# A minibinder at the surface of Pab acetyltransferase

The starting design was a 71-residue helical minibinder, modelled with its third and fourth helices against the Pab acetyltransferase protein. Every structure and binding effect described here was computed, and none was measured.

Target sequence: MCSGLLSATVTTVASERGAGPLVRPATRKDLLGVVEIERQSFPQPWPRSAFERFLDAPAFLVAVEQTSPAARPVIGYVVADAIPNDGRPLGHVKDIAVHPDRRNGGVGRLLLQRAILALGASAIATIKLEVRESNAAARHLYRSEGFVHRRTIPGYYNDGETALVMVRSP

Starting binder: MTALERFKQAMAEAVEENGDDPDLVEEYTELVLALAEEGGIDLEIAQALVEDSESFQEVMQALYDHALFPH

Computed backbone of the complex, before any changes:
Amino acid sequence: MCSGLLSATVTTVASERGAGPLVRPATRKDLLGVVEIERQSFPQPWPRSAFERFLDAPAFLVAVEQTSPAARPVIGYVVADAIPNDGRPLGHVKDIAVHPDRRNGGVGRLLLQRAILALGASAIATIKLEVRESNAAARHLYRSEGFVHRRTIPGYYNDGETALVMVRSP
Amino acid sequence: MTALERFKQAMAEAVEENGDDPDLVEEYTELVLALAEEGGIDLEIAQALVEDSESFQEVMQALYDHALFPH
């Protein structure tokens, strides 16, 4: 069992039938569901091979539905990794998405909170991300989780949209 | 100043601010430019990523991610 609030194994999953979503490390079997959500979420979705590269990352997590005894579909994911930075690793949230039918129900916040905890369990306390200036919902979520604007990069995205770089420090 | 001159100044400032060996400024600059060119990254974007970053490793990862994992 991982120390602190995060665990590599959620031993209570079967005993909590009908509970809210379970967040756990992604496995290769999850990638079909991850890619389907990705395609519904972004105009330039990542290919499967990009997700495969992160399966061993500190915080590639999936949220799975637990309302059905027979099926546990992936309903969201977060991809976060670390840059070594000469022994002061920097966390980077590279992707986060929730199935369209479950958006605005707290799954994105749960995934982000659990990614922060997973990175912290790996001694990664400072975390950065980029977000489209137009994405007010994501910006609000990140601010509420302690991310602070650090820099604005005009033209960052392929369609010319501005990115905001946001950083969370301990 | 030209875009290239502004970029080189940003690299020199980043090396100093990060506590890297100042003798590495030219080598680091060449590596960042090569990666930005290979990834089709505009020089102004590359400069902004240099200015945003706190290490050479972060700069290189940011360029790599920008080229390969856009949203």

Helix 3 lay along the target's stretch from Arg150 to Gly155. Helix 4 ran past the target's Ile83 and Lys94 toward Trp46 and Phe54. Each mutant was made from, and compared with, the best design so far, the incumbent.

## The basic strands and the aromatic patch

The first mutant was E51Y+D52I+F69W. The binder's Glu51 had formed a salt bridge with target Arg151, and Asp52 with target Lys128, Arg150 and Arg151, while Phe69 rested against target Trp46, Ala50 and Phe54. The mutant scored far below the start. No reliable pose emerged, so any explanation is an inference, but removing two acids from a basic surface was plausibly costly.

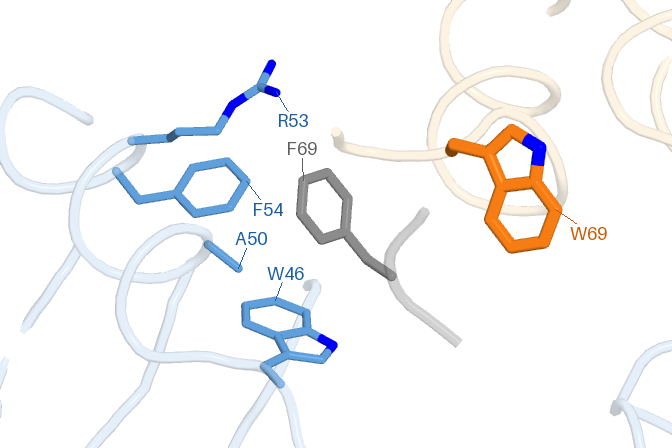
F69W, overlaid on the earlier pose, with the old side chain gray, the new one orange and target Trp46, Ala50, Arg53 and Phe54 blue. Throughout, dashed lines are the polar contacts of just the one model drawn; the discussion ignores those that don't recur across predictions.

In E51A+Q57K+H66S, Glu51 changed again, alongside Gln57, which had grazed the target's loop around Pro84, and His66, which had leaned on target Tyr156 and hydrogen-bonded to its backbone. Predicted binding was much weaker, and the placement was uncertain. Alanine and serine were probably too short to preserve the old interactions.

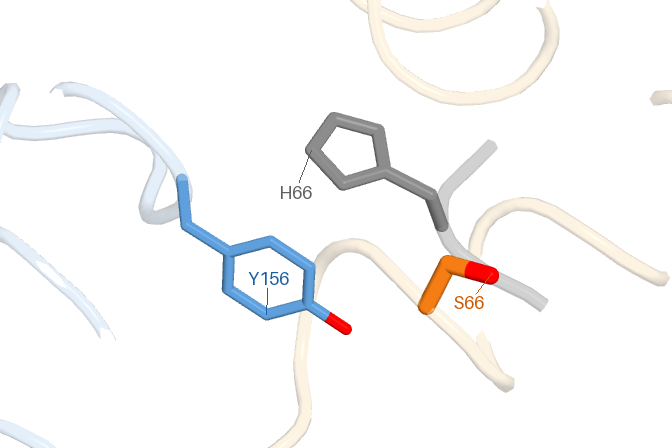
H66S beside target Tyr156.

Y64E+H66Y+F69M exchanged three rings on helix 4, which had met the target's Arg53, Tyr156 and Trp46 patch, respectively. It underperformed badly in silico and found no convincing pose. Disrupted aromatic packing may have been responsible, though no single replacement could be blamed.

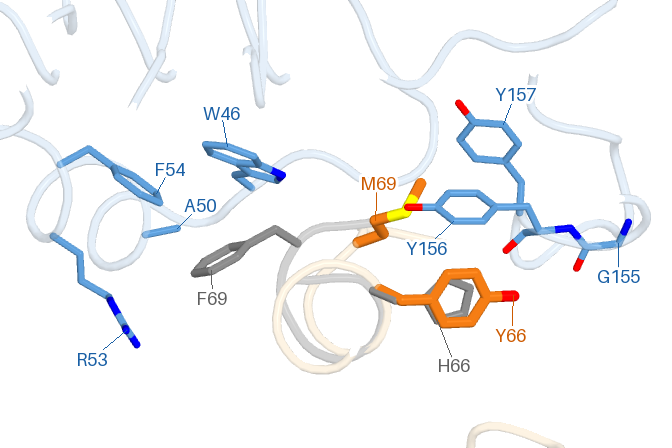
F69M and H66Y, overlaid on the earlier pose, near target Trp46, Phe54 and Tyr156.

## Helix 4 and its neighbours

A62R came alone, at a position where alanine had made no lasting contact with the target. The modelled interface improved, and this mutant became the incumbent. Arg62 reached target Glu130 to form a salt bridge, which apparently outweighed the repulsion from nearby target Lys128. The binder's Ile45 also gained contact with target Tyr156.

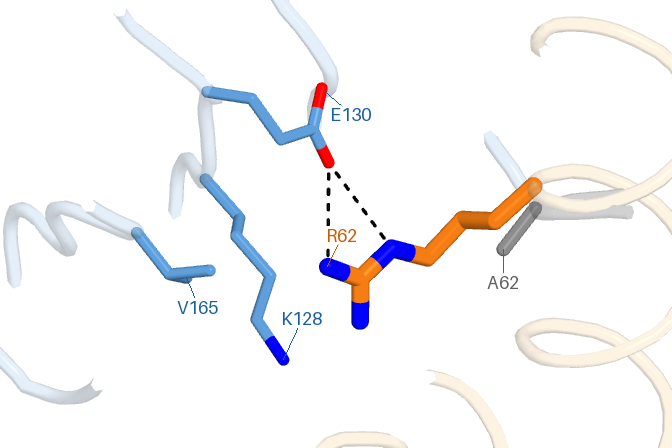
A62R with target Lys128, Glu130 and Val165.

Next came E13R+Q57E+F69Y. Glu13 had been off the interface, Gln57 had hydrogen-bonded to target Asp86, and Phe69 had covered the aromatic patch. The mutant scored above the incumbent, and all three replacements were carried forward. Glu57 lay against target Pro84 and hydrogen-bonded to the backbone of Asn85 and Asp86, despite the latter's negative charge. Tyr69 kept the old packing, and Arg13 remained unengaged. The backbone bonds may have helped, but their contribution was not isolated.

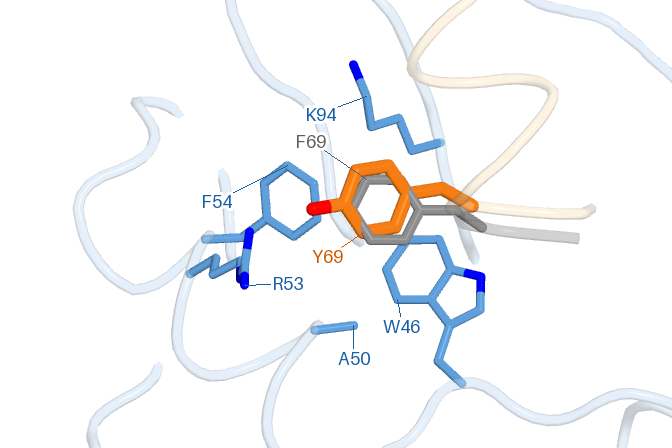
F69Y among target Trp46, Ala50, Arg53, Phe54 and Lys94.

D20L+I45V+R62L altered a loop aspartate with no steady partner, the isoleucine on target Gly155 and Tyr156, and the arginine paired with target Glu130. The modelled interface deteriorated sharply. Leu20 made no steady contact, and Val45 settled against target Ile153 and Tyr156. Leu62 still touched target Ile83 but could not form the salt bridge, a likely part of the cost.

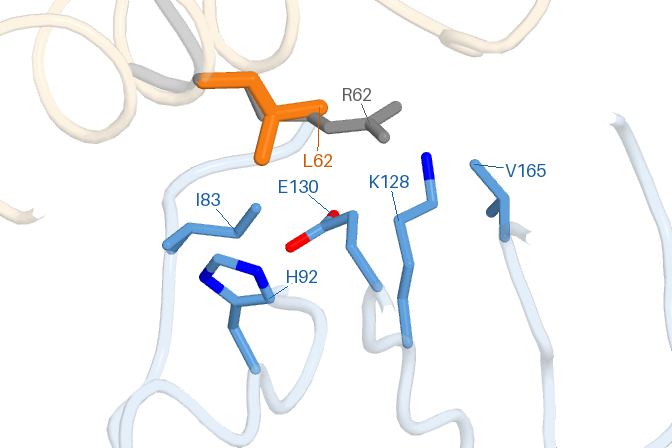
R62L with target Ile83, Lys128 and Glu130.

In E57D+E58M+R62M+P70E, Glu57 had held the target's Pro84 loop, Glu58 and Arg62 had paired with target Lys128 and Glu130, and Pro70 had touched target Trp46. This mutant was predicted to bind far more weakly. Its pose was unresolved, perhaps because the two neutral methionines gave up two salt bridges at once.

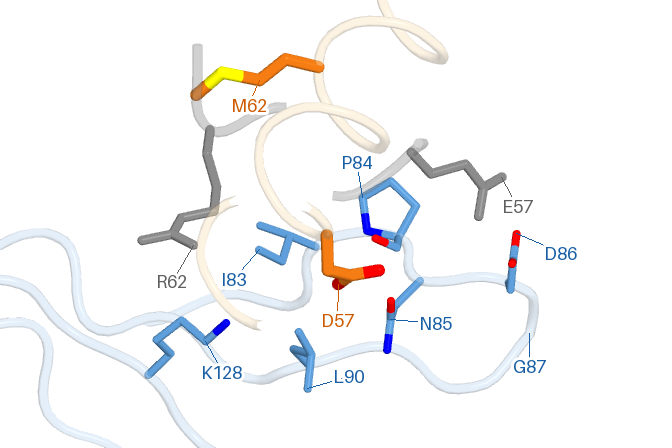
R62M and E57D, overlaid on the earlier pose, near target Ile83, Asp86 and Lys128.

## Around the turn between helices 3 and 4

L49F+D52N+E54F+E57D changed a leucine that had brushed target Ile153 and Tyr156, two acids paired with the basic strands, and the loop-binding Glu57. It fell far below the incumbent in score. Phe49 met target Tyr156, and the binder's new Phe54 met target Asn85, Leu90 and Lys128. However, the salt bridges from positions 52 and 54 vanished, and the shorter Asp57 lost the bond to target Asn85. Added packing seemingly could not repay those polar losses.

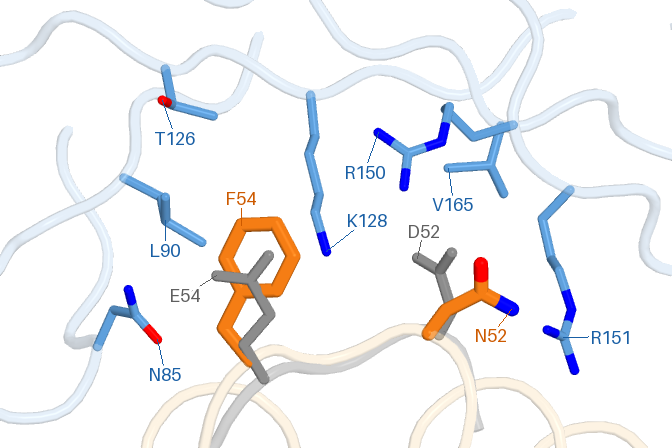
D52N and E54F with target Asn85, Leu90, Lys128, Arg150 and Arg151.

Before S53W+S55Q+E58F+Q61Y, Ser53 had skimmed target Lys128, Ser55 had hydrogen-bonded to target Asn85, Glu58 had paired with Lys128, and Gln61 had rested on target Ile83 and Pro84. The mutant underperformed heavily in silico and could not be placed with confidence. Three new rings may have crowded this region, and one also removed a complementary charge.

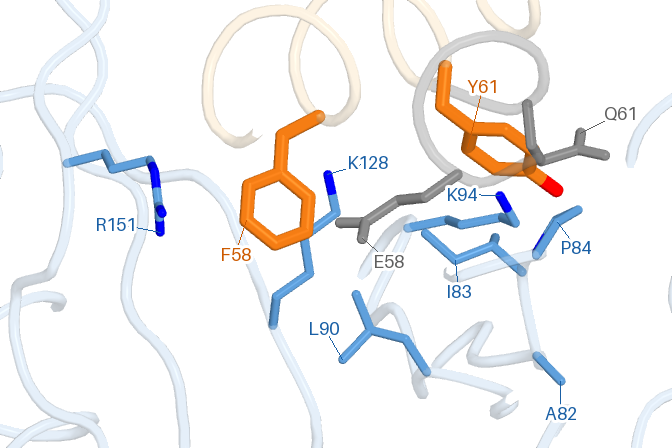
Q61Y and E58F with target Ile83, Pro84, Leu90 and Lys128.

## Helix 3 and the binder's tail

I45K+Y64F+Y69E involved Ile45, on target Gly155 and Tyr156, Tyr64, by then only just reaching target Arg53, and Tyr69, on the aromatic patch. Predicted binding weakened greatly, with no dependable pose. Placing charges at two largely hydrophobic contacts was a likely cause.

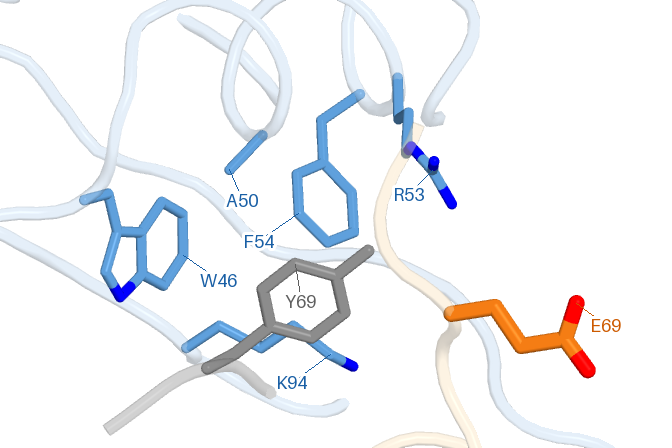
Y69E, overlaid on the earlier pose, near target Trp46, Ala50 and Phe54.

In A48K+D52E+E57A, Ala48 had sat against target Ile153, Asp52 among the basic residues, and Glu57 on the Pro84 loop. The mutant scored far below the incumbent and had no well-defined placement. Lysine may have been too bulky, glutamate too long despite keeping the charge, or alanine unable to hold the loop.

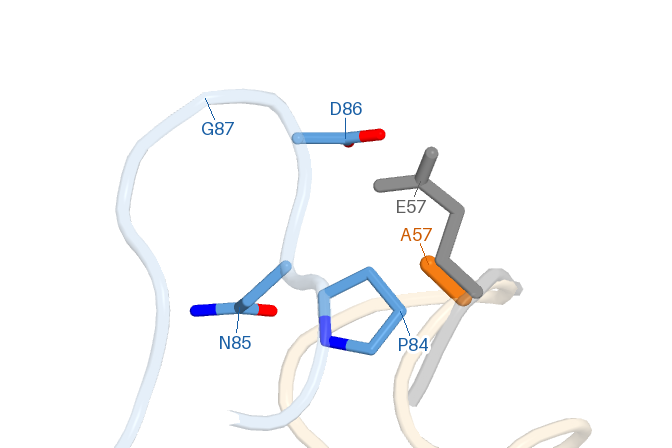
E57A, overlaid on the earlier pose, beside target Pro84, Asn85 and Asp86.

Y28F+I45V+L68N+P70A combined two positions without steady contacts, 28 and 68, with Ile45, on target Gly155 and Tyr156, and Pro70, on target Trp46. It outperformed the incumbent in silico, and all four replacements were kept. Val45 lay against target Ile153 and Tyr156, Ala70 only grazed Tyr156, and Phe28 and Asn68 stayed off the interface. The binder's Leu49 now packed against Tyr156, while Tyr69 gained a backbone hydrogen bond to Trp46 and contact with target Lys94. The benefit may have come from this resettling of neighbours.

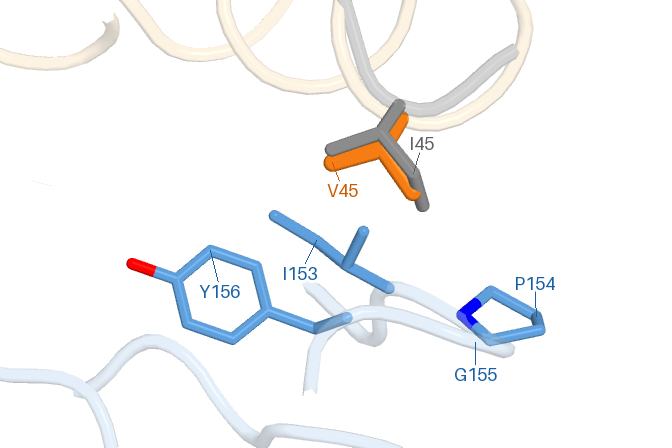
I45V with target Ile153, Pro154, Gly155 and Tyr156.

N18W+V45I+A48G+N68F changed two asparagines without target partners, plus Val45 and Ala48, which had both touched target Ile153. The modelled interface deteriorated markedly. Neither new ring engaged the target, Ile45 added contact with target Gly155, and Gly48 scarcely reached Ile153. Binder Glu57 also lost its bond to target Asn85. With other contacts gained, these shifts did not fully explain so large a drop, though glycine may also have loosened helix 3.

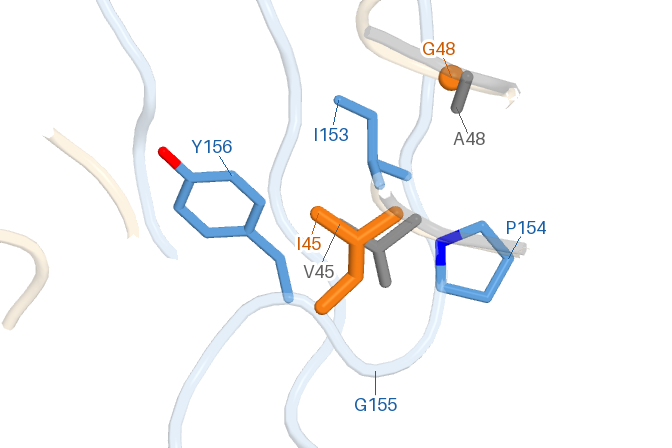
V45I and A48G beside target Ile153, Gly155 and Tyr156.

## The charges around target Lys128

In V45I+E58Q+Y69F, Val45 had touched target Ile153 and Tyr156, Glu58 had paired with target Lys128, and Tyr69 had by now added a hydrogen bond to target Arg53. The mutant was predicted to bind much more weakly, and no trustworthy pose was found. Ile45 and Phe69 had both served in earlier incumbents, which cast suspicion on the lost charge at 58, although the tyrosine hydroxyl could also have mattered.

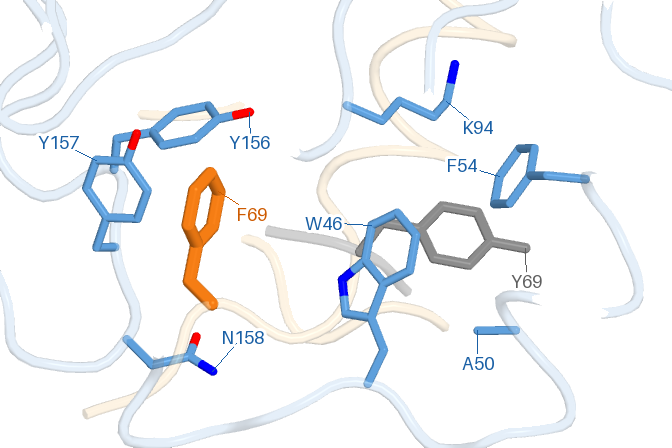
Y69F, overlaid on the earlier pose, near target Trp46, Phe54 and Lys94.

D52A+S53A+E54L+R62L replaced Asp52, paired with target Lys128 and Arg151, two lightly engaged loop residues, and Arg62, paired with target Glu130. In silico it underperformed by a wide margin, leaving the binding mode unclear. Losing salt bridges from both helices was the probable reason.

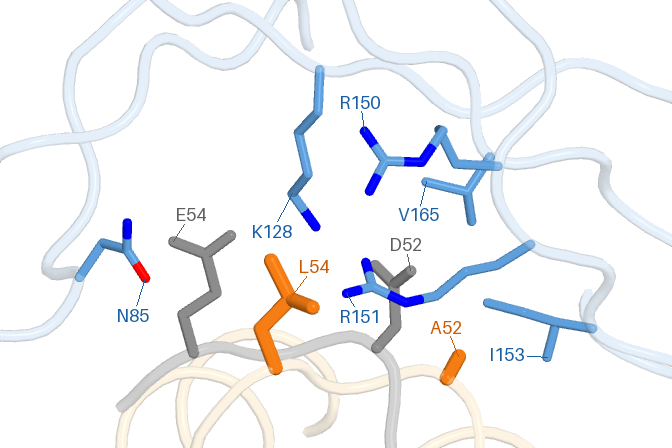
D52A and E54L with target Asn85, Lys128, Arg150 and Arg151.

A48G+E51K+D52L ran along helix 3, where Ala48 had touched target Ile153, Glu51 had made a backbone hydrogen bond to target Arg151, and Asp52 had held its salt bridges. It scored far below the incumbent, without a credible pose. Trading two acids for lysine and leucine presumably suited the positive surface poorly.

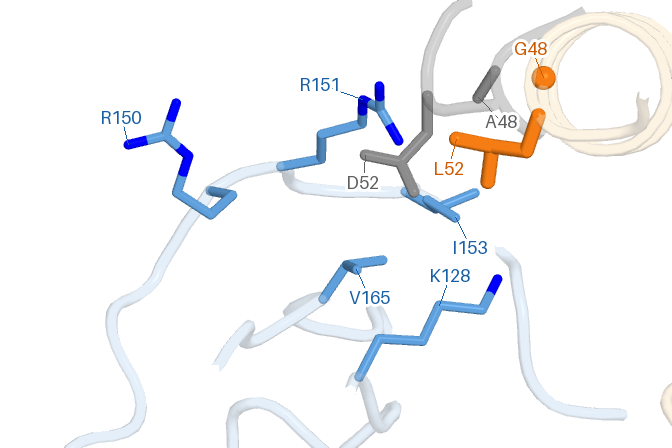
D52L and A48G with target Lys128, Arg151 and Ile153.

## The whole interface

The best design carried E13R+Y28F+I45V+Q57E+A62R+L68N+F69Y+P70A. It had a confidently modelled interface and was predicted to bind far more tightly than the start.

Final binder: MTALERFKQAMARAVEENGDDPDLVEEFTELVLALAEEGGIDLEVAQALVEDSESFEEVMQRLYDHANYAH

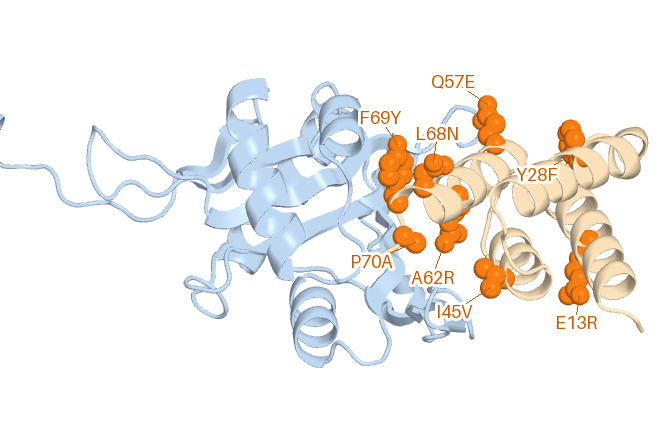
The final complex, with the target pale blue, the binder pale orange and side chains that differ from the start as orange spheres.

The predictions favored matched charges: binder Asp52 and Glu58 facing target Lys128, with Asp52 also reaching Arg151, and binder Arg62 facing target Glu130. Only A62R was tested alone, so the other preferences were inferred from combinations. These included Glu57 against the backbone of the target's Asn85 and Asp86, valine or isoleucine at binder position 45, and alanine at 48 against target Ile153. Position 69 suited tyrosine or, in earlier designs, phenylalanine on the target's Trp46 patch. The binder's Asp65, His66 and His71 remained against target Lys94, Tyr156 and Glu38, respectively.

The predictions disfavored combinations that neutralized binder positions 52, 58 or 62, put charges at 45 and 69, placed glycine or lysine at 48, or loaded the turn between helices 3 and 4 with aromatic rings.